The target was an ArsR family transcriptional regulator from Caulobacteraceae.

Target sequence: MKTTLAERMRESLRLTILEHLGRLESRTINERVLRVVLRDMGQETATPVLRGELAWLERQGLIVLRDTETGCAIAVLTERGDLCQRGVTQEPGVERPALA

Starting minibinder sequence: DDDDDKNRLLVIIIKKGGKARIFIYDSNDLKKPELKITVPEKNLKKPLKSLKDYEVLIKKKIEVDDRDNPGEMVEEIQIILRKK

The predicted pose of the binder on its target:
Amino acid sequence: MKTTLAERMRESLRLTILEHLGRLESRTINERVLRVVLRDMGQETATPVLRGELAWLERQGLIVLRDTETGCAIAVLTERGDLCQRGVTQEPGVERPALA
Amino acid sequence: DDDDDKNRLLVIIIKKGGKARIFIYDSNDLKKPELKITVPEKNLKKPLKSLKDYEVLIKKKIEVDDRDNPGEMVEEIQIILRKK
């Protein structure tokens, strides 16, 4: 199957979300705060797009979402998500981090 | 289409054991905090005075798991600031 630009951008956004969670001491971030961080990183996202990617990440076990019913979810990085963003494991649908 | 103000800050405050840990990041780069300090909780206002030139865009209080004491929760405050 061909990989579109949109699919590549989703894979990159997914990695970016996981990486930023990994940099935070609590590995937890409020969705509204995350949206600002992503925008300031140059990864402008529409609200429904971010919600879809967070849901996708949760279905893969890479994050846990809390308070999804409130319109402002809280994303928590799992151990599996941390391994993925550090490049220890490879997850289909997530861009591989660059090797330093 | 980028924002014309790149001086937004992410401030994270974690309150535990009578102390507050304060992290200040440039919101476009979370690799290393620009400031990391610990103060007694009652002294929290003093370090935050240095941010008087910023306005609050987002302030959210959440509960997070205490990584040092599994099963316990601590309060964390996440704040987005913009320079006035």

All structures and effects on binding described here were computed, and none was measured experimentally.

## Step 1: L10K

L10K, in the binder's first strand, was strongly disfavored by the calculation. The leucine had only grazed target L24, V33 and V37, yet with lysine the complex could not be modelled with confidence. A charge probably fitted poorly beside this nonpolar patch, and the starting design remained the incumbent.

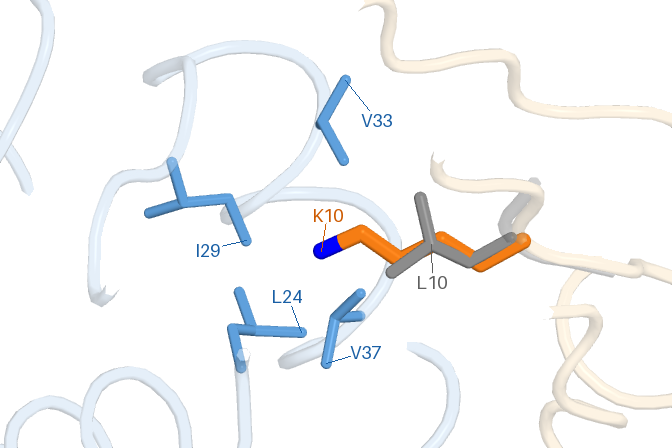
L10K laid onto the earlier pose near target L24, I29, V33 and V37, with the old side chain gray, the new one orange and target residues blue. Only one of the repeated predictions is pictured each time, with dashes for its possible hydrogen bonds; a bond that most other predictions lack is treated as absent in the text.

## Step 2: Q78G

With Q78G, the binder was much less likely to bind, by the model. The glutamine, in strand 5, had hydrogen-bonded to the backbone of target T28 and N30 and rested against I29. Glycine gave no reliable pose, suggesting that this side chain anchored the binder to the target's strand.

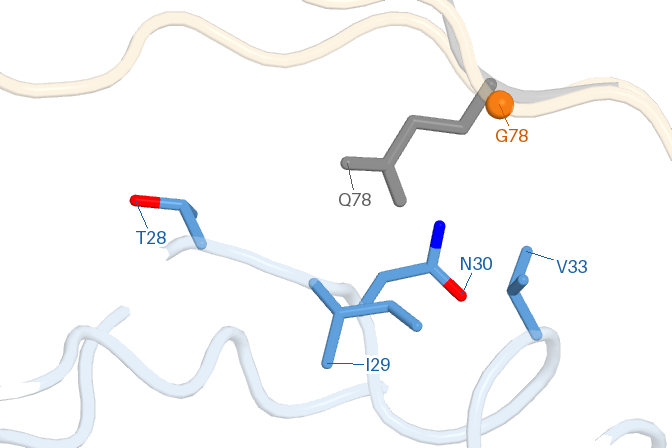
Q78G beside target T28, I29, N30 and V33.

## Step 3: R67D

The loop mutation R67D was predicted to be very harmful. The arginine had hydrogen-bonded to the backbone of target E25 and lain against target R27 despite their like charges. Aspartate might have complemented R27, but the binder's placement became uncertain, perhaps because a short acid could not replace that bond and was repelled by E25.

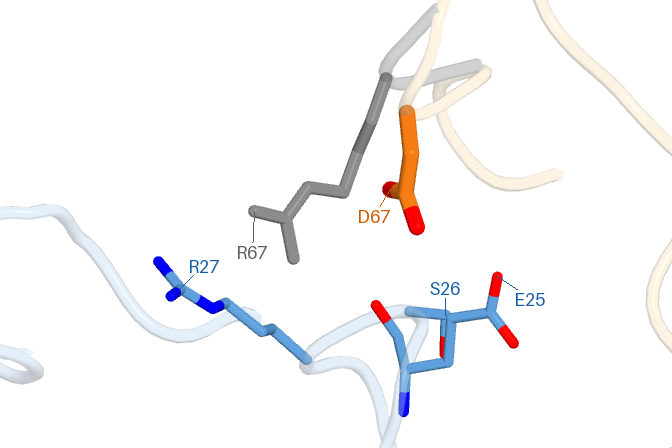
R67D laid onto the earlier pose near target E25, S26 and R27.

## Step 4: L10R

The L10R variant was predicted to bind far more weakly. Like lysine, arginine replaced a light contact with target L24, V33 and V37 and yielded no dependable complex. Both results suggested that a long, positive side chain was unsuited to this hydrophobic site.

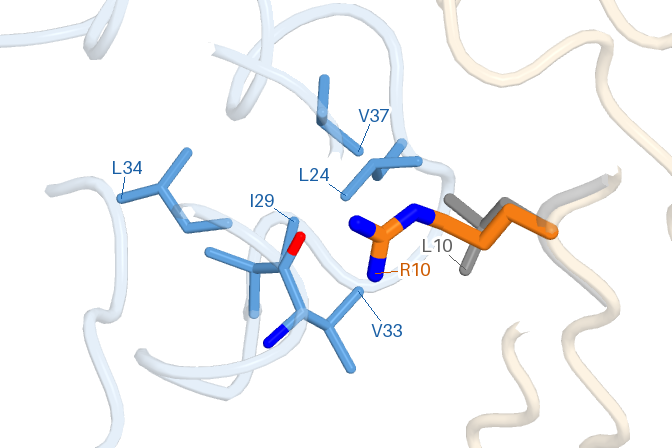
L10R laid onto the earlier pose near target L24, I29, V33, L34 and V37.

## Step 5: E76D

E76D, in strand 5, made the modelled interaction much weaker. The glutamate had formed a hydrogen bond with target S26. Aspartate kept the charge but was one methylene shorter, possibly too short to reach the serine, and the model settled on no clear binding mode.

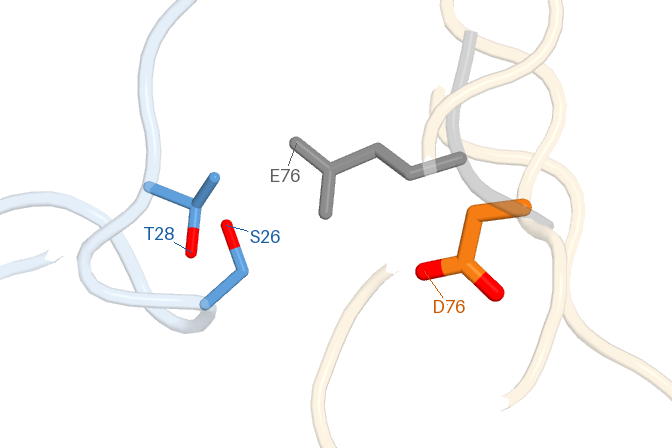
E76D laid onto the earlier pose near target S26 and T28.

## Step 6: I58Y

The calculation heavily disfavored I58Y, in strand 4. The isoleucine had packed against R32 and V33 on a target helix, whereas the tyrosine variant could not be placed with confidence. The larger ring may have crowded that helix.

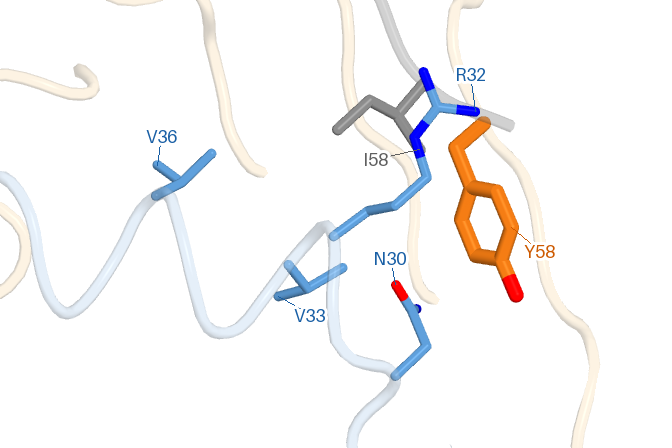
I58Y beside target N30, R32, V33 and V36.

## Step 7: Q78V

Q78V was predicted to be highly harmful. Valine retained some nonpolar bulk, but its side chain could not reproduce the glutamine's hydrogen bonds to the backbone of target T28 and N30. The pose was again unreliable, suggesting that a small hydrophobic group was not enough here.

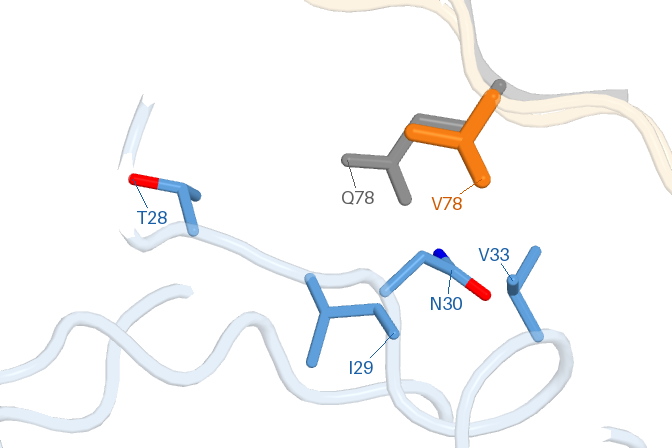
Q78V laid onto the earlier pose near target T28, I29, N30 and V33.

## Step 8: K60E

K60E, in strand 4, was predicted to bind much more tightly and became the incumbent. The lysine had packed against target N30; glutamate kept that contact and added a salt bridge with target R32. Placing an opposite charge beside this arginine plausibly outweighed the loss of contact between binder I58 and target V33.

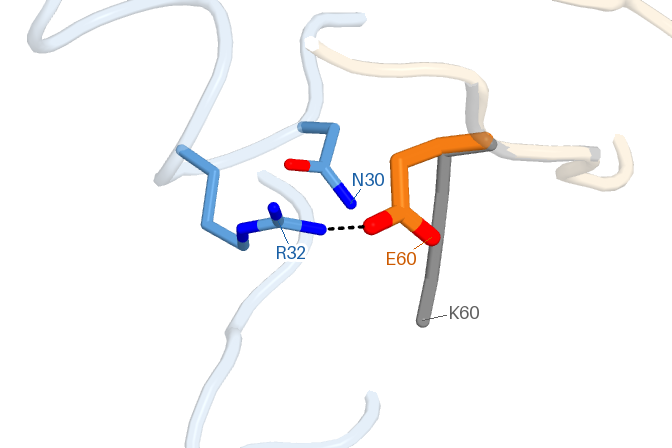
K60E beside target N30 and R32.

## Step 9: E76D with E60 present

On the K60E incumbent, E76D was strongly disfavored by the calculation. Aspartate lost the hydrogen bond to target S26 and found no steady partner. The pose shifted, and binder R21 lost its packing against target E25, while binder S27 disengaged from target D40. The longer glutamate apparently helped hold the whole arrangement in register.

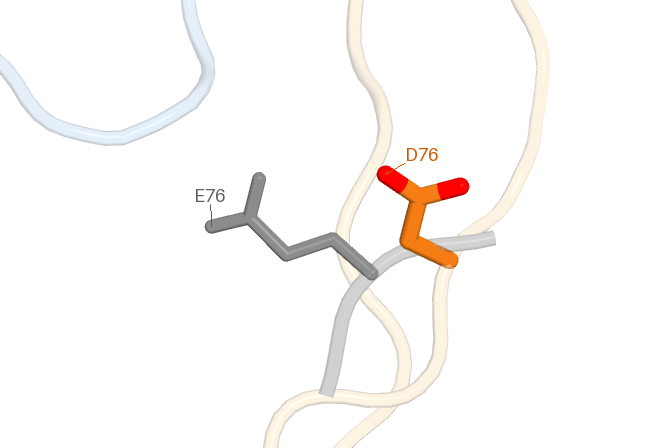
E76D, with the old binder laid onto the new pose and no target residue near enough to draw.

## Step 10: R8K

R8K, in strand 1, was predicted to be harmless but brought no gain, so it was not kept. Lysine, like arginine, formed a salt bridge with target D40 while lying near the positive target R39. The two basic side chains seemed interchangeable here.

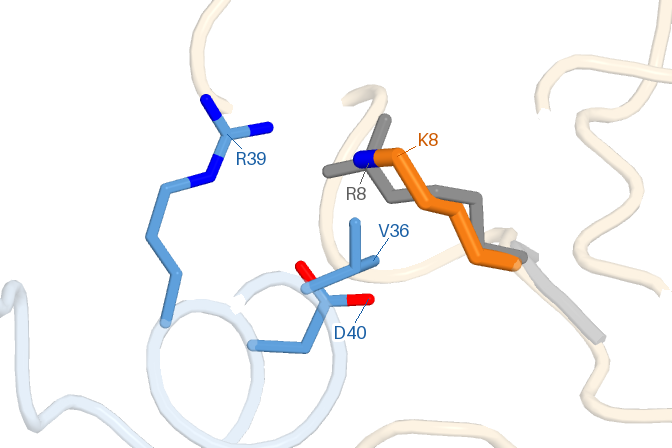
R8K beside target V36, R39 and D40.

## Step 11: Q78P

By the model, Q78P made binding far less likely. Proline lacked the amide side chain that had engaged the backbone of target T28 and N30, and no trustworthy pose emerged. It may also have distorted strand 5, although the glycine and valine results suggested that losing glutamine was damaging enough.

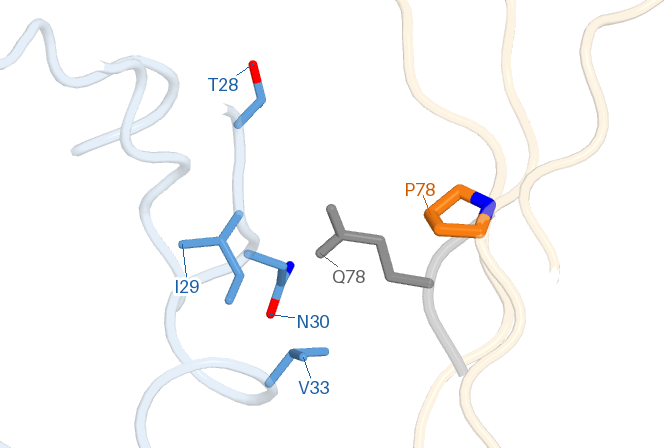
Q78P laid onto the earlier pose near target T28, I29, N30 and V33.

## Step 12: F23I

F23I, in strand 2, left the modelled interaction essentially unchanged and was not retained. Isoleucine packed against target E25 as phenylalanine had, so an aromatic ring appeared unnecessary. Binder Y25 gained a hydrogen bond to the backbone of target R23. Target E25 also gained a salt bridge with binder K36 but lost contact with binder I14.

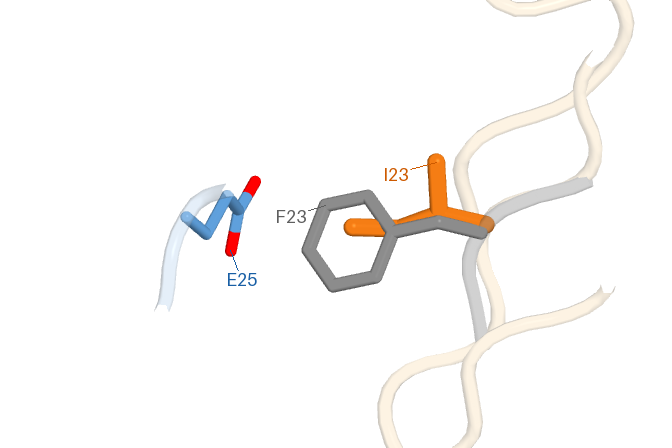
F23I beside target E25.

## Step 13: I62F

The modelled interaction became much weaker with I62F, in strand 4. Phenylalanine kept the isoleucine's contact with target I74 and also reached target T28, while binder R67 gained packing against target R27. These additions did not explain the outcome, though the ring may have been too bulky for a relaxed fit.

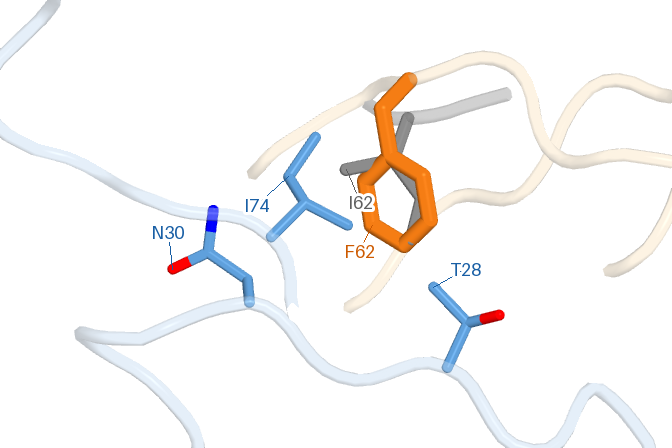
I62F beside target T28, N30 and I74.

## Step 14: I62L

I62L was neither favored nor disfavored by the calculation, and the incumbent stood. Leucine preserved the packing against target I74. Set beside the phenylalanine result, this suggested that side-chain size mattered more here than the position of the branch.

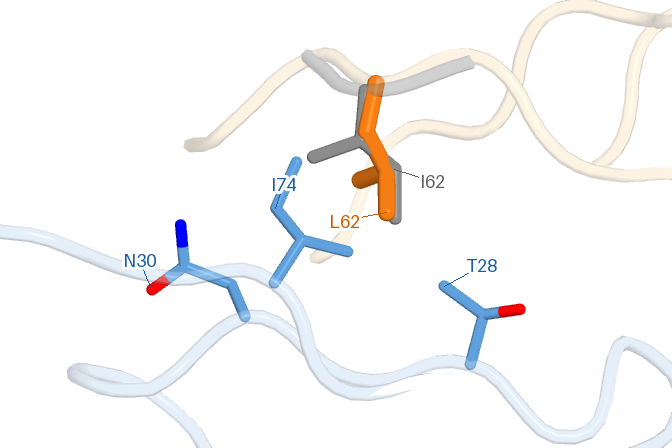
I62L beside target T28, N30 and I74.

## Step 15: R8D

With R8D, predicted binding was far weaker. The salt bridge to target D40 disappeared, and aspartate made no lasting contact, even with target R39. Binder I58 and E60 gained packing on that helix, but binder I14 and R21 lost theirs on target E25, and binder S27 lost its hydrogen bond to D40. Repulsion between the new acid and D40 may have unsettled the interface.

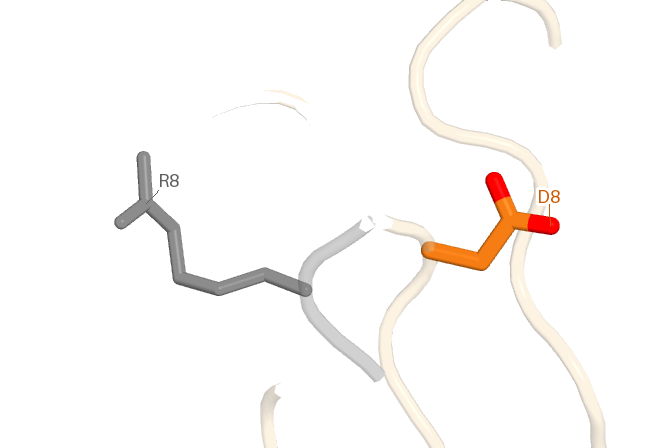
R8D, with the old binder laid onto the new pose and no target residue near enough to draw.

## Step 16: I13T

I13T, in strand 1, was predicted to be helpful and joined K60E in the incumbent. Neither isoleucine nor threonine touched the target consistently, so the effect was presumably indirect. Binder N7 gained packing and a hydrogen bond with target D40, and binder L30 reached target L24. Meanwhile, binder R8 lost both its salt bridge with D40 and its unfavorable proximity to target R39, and binder I14 left target E25. Which of these changes mattered was unclear.

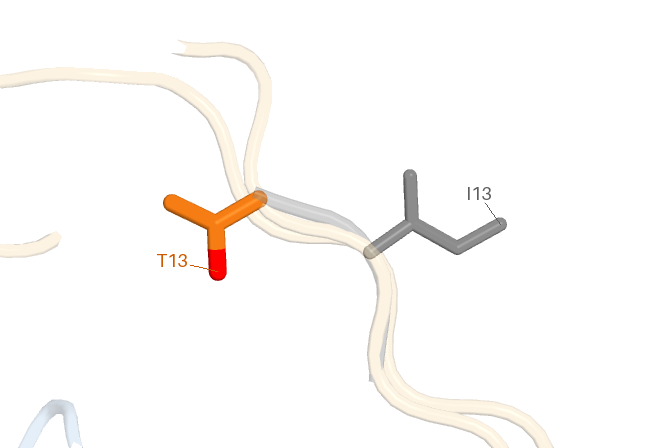
I13T, with no target residue near enough to draw.

## Step 17: E76Y

The E76Y variant was much less likely to bind, according to the model. Tyrosine replaced the glutamate that had hydrogen-bonded to target S26, and the resulting complex was too uncertain to interpret. Together with the aspartate results, this suggested a need for both glutamate's reach and its carboxylate.

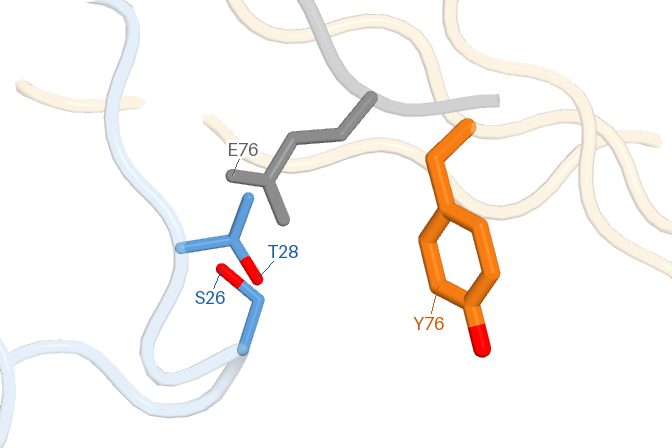
E76Y laid onto the earlier pose near target S26 and T28.

## Final design and target preferences

The best design carried I13T/K60E. Its interface was modelled with confidence, and it was predicted to bind far more tightly than the starting design.

Final sequence: DDDDDKNRLLVITIKKGGKARIFIYDSNDLKKPELKITVPEKNLKKPLKSLKDYEVLIKEKIEVDDRDNPGEMVEEIQIILRKK

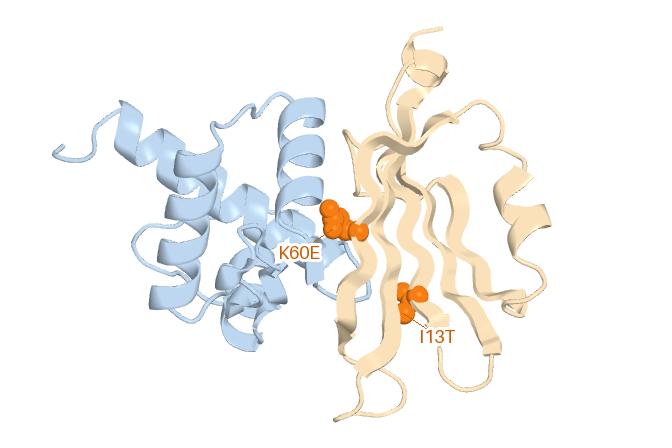
The final complex, with the target pale blue, the binder pale orange and the side chains of I13T/K60E as orange spheres.

The predictions favored precise polar contacts along target residues 25 to 32. These came from binder Q78 at the backbone of T28 and N30, binder E76 at S26, and binder R67, which ended in a salt bridge with E25, as did binder R21. The largest gain came from an acid at binder position 60, facing target R32. Target D40 was served by hydrogen bonds from binder N7 and S27, so a salt bridge from position 8 appeared dispensable. Threonine was preferred to isoleucine at binder position 13, away from direct contact.

Around these contacts, the calculation favored moderately sized aliphatic side chains: leucine at binder position 10, isoleucine at 58 against target R32, and isoleucine or leucine at 62 against target I74. Position 23 accepted phenylalanine or isoleucine. Binder Y25, L30, V64 and I80 supplied further packing but were not varied. The predictions argued against positive charge at binder position 10, aspartate at 8 or 67, aromatic bulk at 58 or 62, and every tested replacement of E76 or Q78.